# Substitutions in a nanobody against Wag31

The target is the cell wall synthesis protein Wag31 from Actinomycetes, possibly one domain of it: MRDGRDGARGFGGGLTADDIRDVAFGKPPLGRSGYAQDAVDAFLDRIEGEFRSGRFTLTAADIREIAFARPRFGRRGYNEEEVDAFLDLIETEIRRRGGR

The starting nanobody, numbered sequentially along its chain: QVQLVESGGALVQPGGSLRLSCAASGFVSDIISMRWYRQAPGKEREWVAAINYLDGDTTYEDSVKGRFTISRDDARNTVYLQMNSLKPEDTAVYYCAAVTARLSPGSRRLVIRTHWGQGTQVTVSS

All structures and outcomes here are computed predictions, untested by experiment.

## L103->W

L103, in the binder's CDR3, only grazes target D3, D6 and R9. Does L103->W lose or gain affinity relative to the template, meaning the best design so far, here the starting nanobody?

It gains a great deal of predicted affinity and becomes the template. W103 rests against target D22, while binder R109 now meets D22 and hydrogen-bonds to the target backbone at D22 and V23. The broad ring probably helps seat this stretch of CDR3.

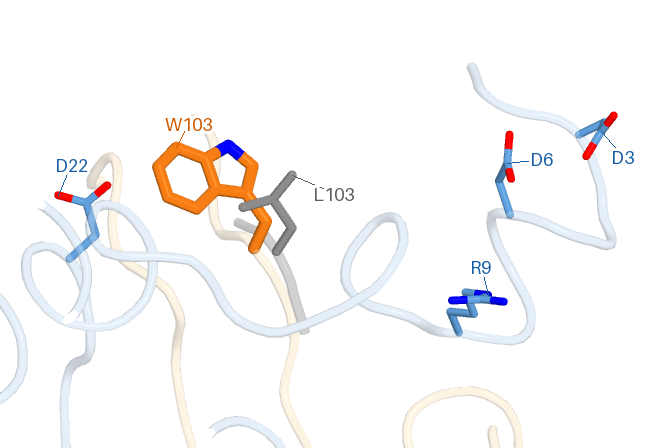
L103->W, with the old side chain in gray, the new one in orange, and target D3, D6, R9 and D22 in blue. Here and below, any dashes link polar atoms that lie close in one sampled model; the discussion ignores those that don't recur across predictions.

## R35->K

R35, in CDR1, lies against target A85 and forms a salt bridge with D88. Would swapping the template for the R35->K design improve the binder?

No, it is a large predicted setback. Lysine keeps the charge but only brushes target E81, D84 and A85. The bridge disappears, as do contacts from binder I32 to target F11 and binder R109 to target D22. These wider losses may matter more than the bridge itself.

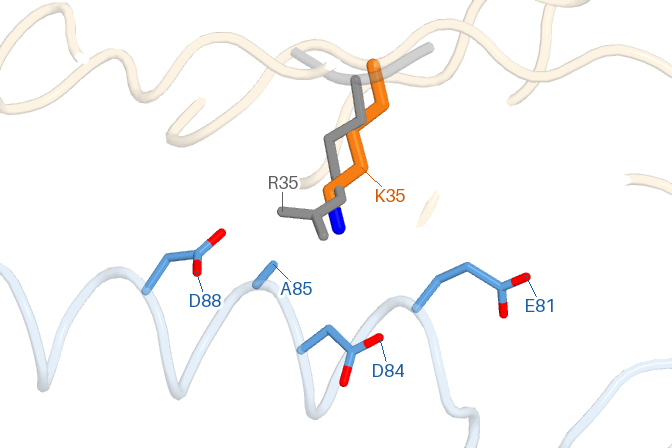
R35->K beside target E81, D84, A85 and D88.

## D55->E and R113->E

D55, in CDR2, touches and hydrogen-bonds to target T92, while R113, in CDR3, skims target A24, F25, G26 and E82. Do D55->E and R113->E hurt binding?

No, predicted binding is essentially unchanged, and the template stays. The longer E55 gives up the hydrogen bond but forms a salt bridge with target R96, and E113 hardly meets the target. Gains and losses may cancel.

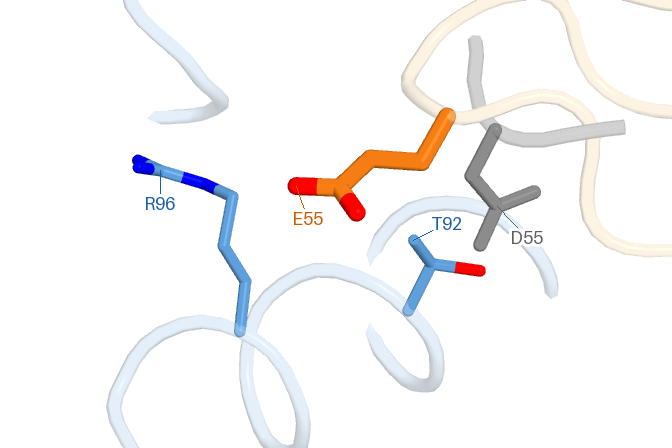
D55->E beside target T92 and R96.

## R113->L

Binder R113 has only glancing contact with target A24, F25, G26 and E82. Does R113->L, made alone, lose or gain affinity?

It loses a great deal of predicted affinity and is dropped. L113 just grazes target E82, and the contacts do not explain so large a loss.

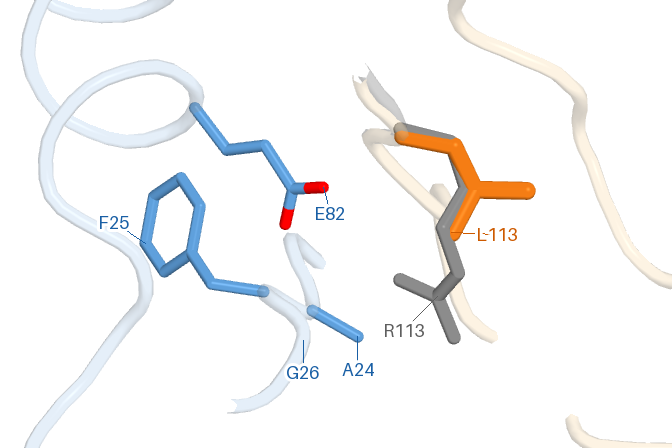
R113->L beside target A24, F25, G26 and E82.

## Y53->G and D57->R

In CDR2, Y53 has no lasting target contact, and D57 sits near the similarly charged target E91. Would adopting Y53->G and D57->R improve the binder?

Yes, an improvement is predicted, and both enter the template. R57 forms a salt bridge with target E91, although it also nears the target's positive R64 and R95. G53 makes no stable contact, and binder I32 gains one with target A85. Relief of acid-to-acid repulsion is a plausible cause, but neither substitution is tested alone.

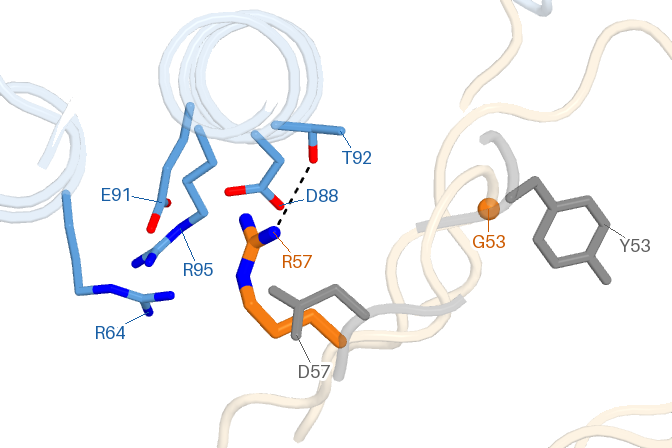
Y53->G and D57->R with target R64, D88, E91, T92 and R95.

## D55->N and A101->W

Binder D55 touches and hydrogen-bonds to target T92, and A101, in CDR3, sits against target F11. Do D55->N and A101->W hurt binding?

Yes, predicted binding suffers badly, and neither is kept. N55 retains the hydrogen bond but not the packing. W101 leaves target F11 for G10, L15 and L89. The ring may be too large for alanine's place, though the lost charge at binder position 55 could also contribute.

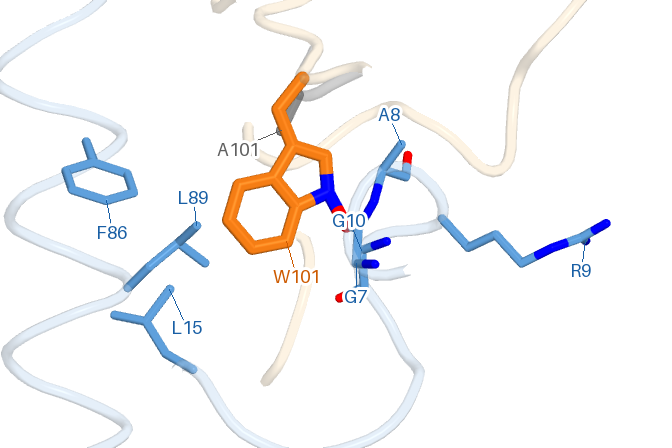
A101->W with target residues including G10, L15 and L89.

## I32->V and L110->R

I32, in CDR1, contacts target F11, A85 and L89. L110, in CDR3, lies against target R9, F11 and D19 and pairs its backbone with D22 and A24. Does a design with I32->V and L110->R lose or gain affinity?

It loses predicted affinity, so the template stands. V32 falls short of target A85. R110 keeps the backbone pairing and forms a salt bridge with target D19, but binder L54 and D55 let go of target L89 and T92. The new charge pair apparently cannot repay the lost packing.

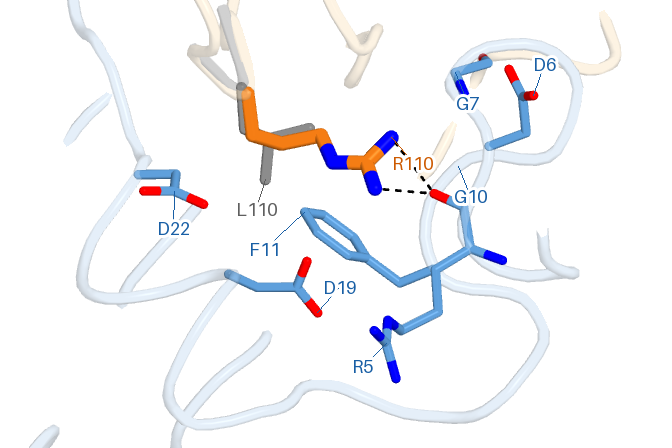
L110->R with target residues including F11, D19 and D22.

## L54->V and T114->A

L54, in CDR2, touches target F11 and L89. T114, in CDR3, hydrogen-bonds to target E82 through both backbone and side chain. Would taking up L54->V and T114->A improve on the template?

Yes, the prediction improves, and both are carried forward. V54 still touches target L89, while A114 keeps the backbone bond and nestles against target E82. Smaller side chains may let the surfaces fit more comfortably, but the credit cannot be divided.

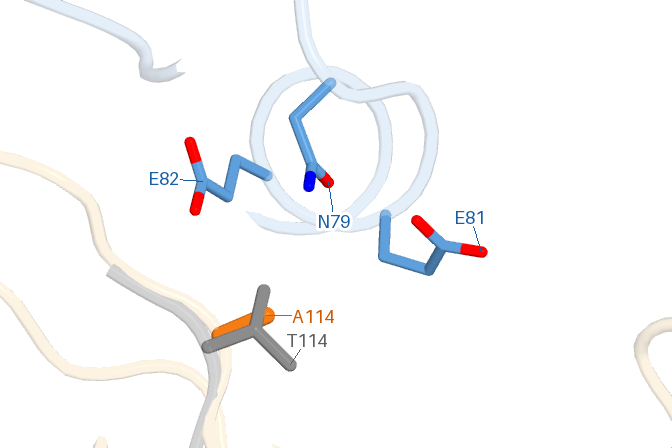
T114->A beside target N79, E81 and E82.

## I32->V

Binder I32 still spans target F11, A85 and L89. Does I32->V on its own hurt binding?

No, modelled binding is about the same, and the template keeps isoleucine. Valine holds target F11 and L89, so the A85 contact seems dispensable. This points to L110->R as the likelier cause of the earlier paired loss, although the template has since changed.

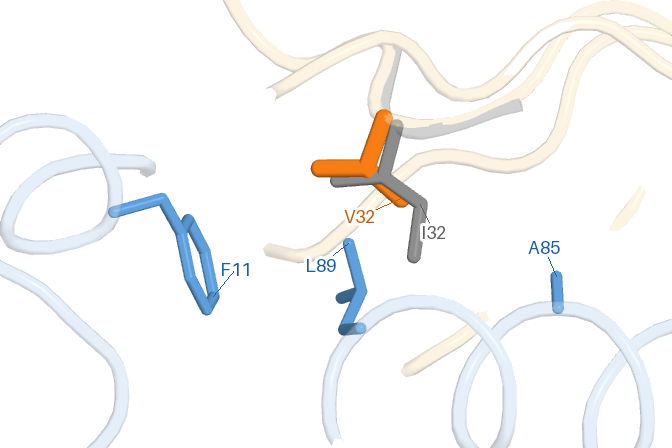
I32->V beside target F11, A85 and L89.

## R57->I and L110->G

In this template, binder R57 sits near target R95 and no longer bridges to E91. Binder L110 presses on target R9 and D19 and pairs with the backbone of D22 and A24. Is affinity lost or gained with R57->I and L110->G?

Predicted affinity falls sharply, and the pair is dropped. I57 finds no lasting partner, and G110 keeps only its backbone bonds. Glycine removes packing and adds flexibility, which probably loosens CDR3, though R57->I may share the blame.

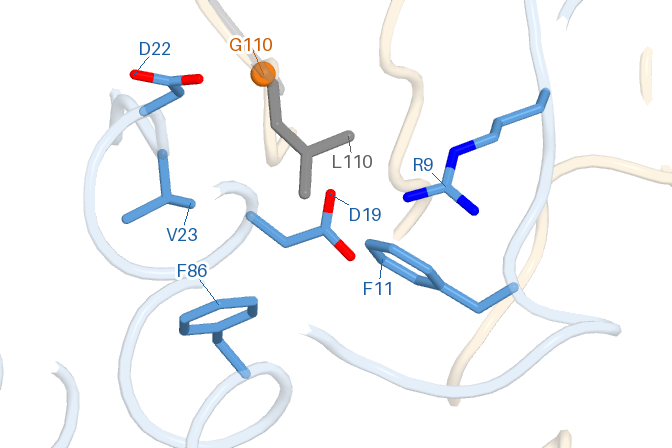
L110->G with target R9, F11, D19, D22, V23 and F86.

## V54->W

Binder V54 touches only target L89. Would replacing the template with the V54->W design be an improvement?

No, it is predicted to be a lateral change, and valine stays. W54 spreads across target F11, G14, L15, L89, T92 and R96, but CDR3 loses contacts with target G7 and R9. The added surface may be offset by a looser hold on that loop.

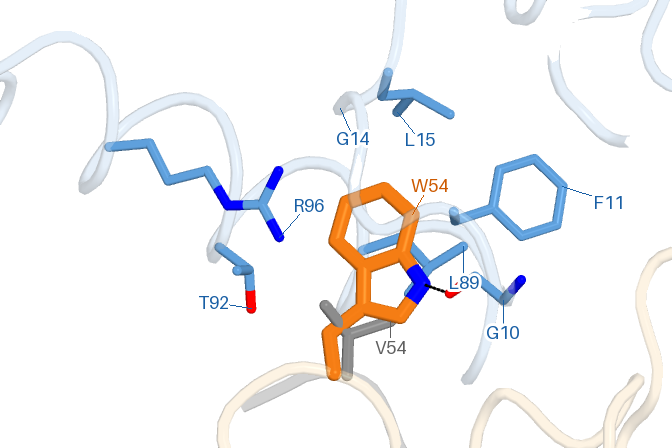
V54->W with target residues including F11, L15, L89, T92 and R96.

## L110->W and A114->Y

The side chain of binder L110 meets target R9 and D19, and binder A114 sits against target E82, bonded to it through the backbone. Do L110->W and A114->Y hurt binding?

Yes, they severely weaken predicted binding and are discarded. W110 reaches target G10, F11, D19 and V23, and Y114 reaches target E81, E82 and A85. However, the backbone bond to E82 goes, binder I32 loses target F11 and A85, and framework Y37 loses target E81. The rings seem to make their contacts at their neighbors' expense.

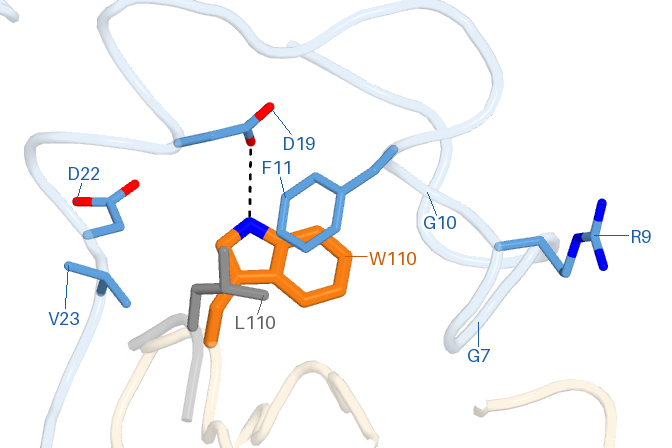
L110->W with target residues including G10, F11, D19 and V23.

## A101->Y and R102->F

In CDR3, A101 touches target F11 and R102 touches target G7. Does the design with A101->Y and R102->F lose or gain affinity?

It loses computed affinity and is set aside. Y101 still meets target F11, but F102 has no settled contact, and binder W103 loses its backbone bond with target G7. One or both rings may disturb how CDR3 lies along the target loop.

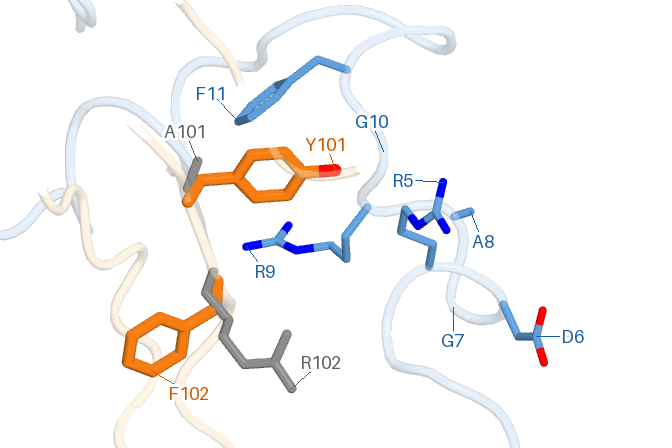
A101->Y and R102->F beside the target stretch from R5 to F11.

## I32->S and P105->L

Binder I32 covers target F11, A85 and L89, while P105, in CDR3, scarcely reaches target D6. Would moving to I32->S and P105->L improve the binder?

No, a setback is predicted, and the template is unchanged. L105 gains contact with target G7, but S32 holds only target L89. A small polar side chain probably suits this hydrophobic patch less than isoleucine or valine does, though removing proline may also reshape CDR3.

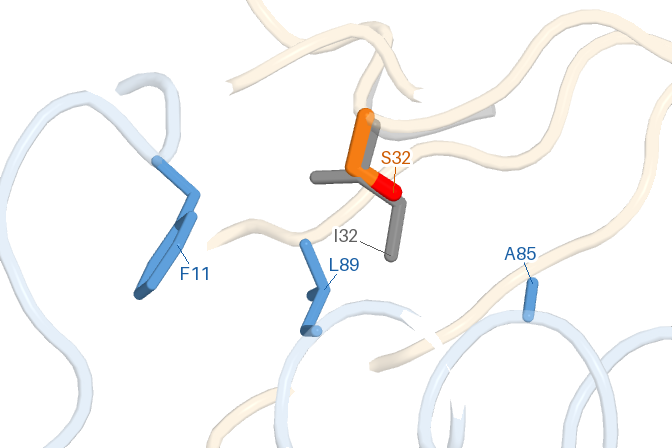
I32->S beside target F11, A85 and L89.

## R35->Y and A114->H

Binder R35 forms a salt bridge with target D88, and binder A114 fits against target E82. Do R35->Y and A114->H hurt binding?

Yes, predicted binding is far weaker, and neither is retained. Y35 only skims target A85 and D88. H114 keeps the backbone bond and touches target E81 and E82, but framework W116 loses target E81, and binder N52 loses its bond to target D88. Crowding at binder position 114 would fit the tyrosine result, though neither design isolates it.

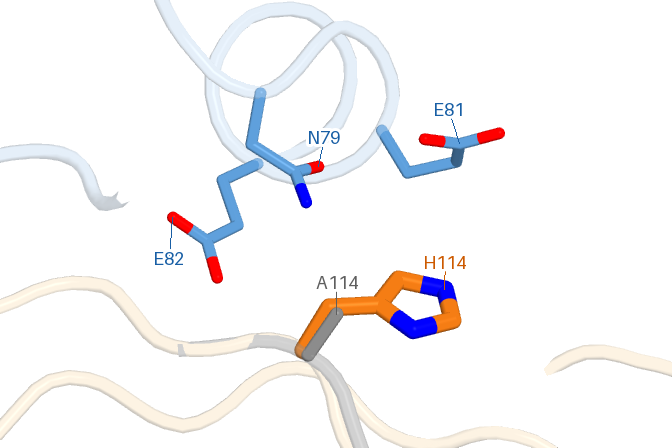
A114->H beside target N79, E81 and E82.

## N52->F and D55->G

In CDR2, N52 and D55 both hydrogen-bond to target T92, and N52 also bonds to the backbone of target D88. Do N52->F and D55->G lower or raise affinity?

They greatly lower predicted affinity and are dropped. F52 leans on target D88 and T92, G55 has no stable contact, and binder V54 leaves target L89. Neither new residue offers a side-chain hydrogen bond, which likely weakens CDR2's grip on the helix.

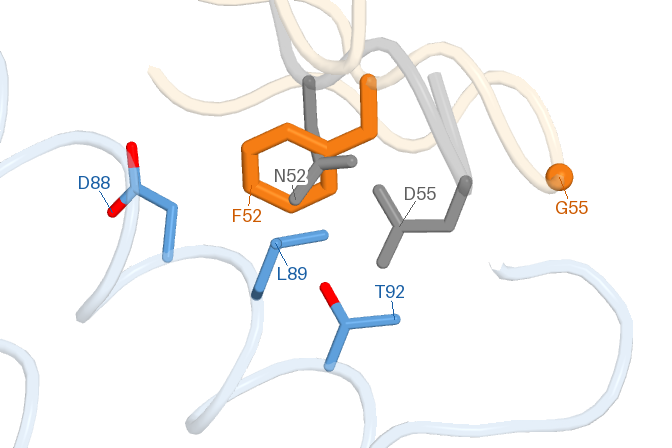
N52->F and D55->G with target D88, L89 and T92.

## R35->A

Binder R35 pairs its charge with target D88. Would exchanging the template for the R35->A design improve the binder?

No, the predicted change is a sideways move, and arginine stays. A35 has no lasting contact, the binder shifts its pose, and its V54 gains target T92 while CDR3 loses contacts with target G7 and R9. The salt bridge therefore appears dispensable. The shift may compensate, but the contacts do not settle why alanine is tolerated when lysine, in an earlier template, is not.

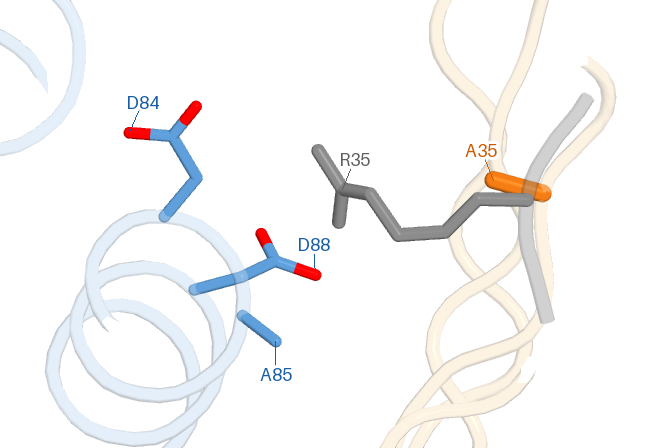
R35->A beside target D84, A85 and D88.

## L103->W, Y53->G, D57->R, L54->V and T114->A together

The best design overall carries these five substitutions. It ranks far above the start, and its interface is predicted with confidence.

Its sequence: QVQLVESGGALVQPGGSLRLSCAASGFVSDIISMRWYRQAPGKEREWVAAINGVDGRTTYEDSVKGRFTISRDDARNTVYLQMNSLKPEDTAVYYCAAVTARWSPGSRRLVIRAHWGQGTQVTVSS

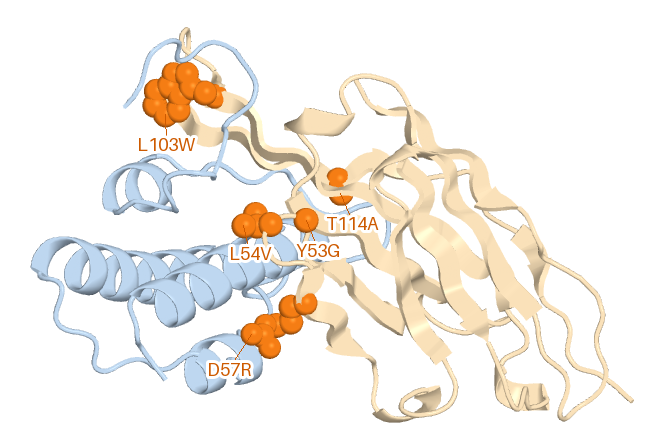
The whole final complex, with the target pale blue, the binder pale orange and side chains that differ from the start as orange spheres.

The predictions favor a CDR3 that pairs backbone to backbone with the target, through binder L110 and I112 at target D22 and A24, and binder W103 at target G7. Tryptophan at 103 is the clearest single gain. Leucine appears preferable at 110, while I112 covers target V23, F25, E82 and F86.

Along the target helix, they favor a branched hydrophobic residue at binder position 32 for target L89 and nearby F11, and hydrogen-bonding side chains at binder 52 and 55 for target T92. Framework Y37 and W116 rest on target E81. Valine suffices at binder 54, where tryptophan adds no net benefit, and binder G53 and R57 are favored as a pair.

In the binder, the predictions disfavor lysine at 35 and leucine at 113. Paired substitutions also argue against rings at 101 and 114, where alanine fits well, and against arginine, glycine or tryptophan at 110. Extra contacts from a large side chain seem to help little when they displace those already in place.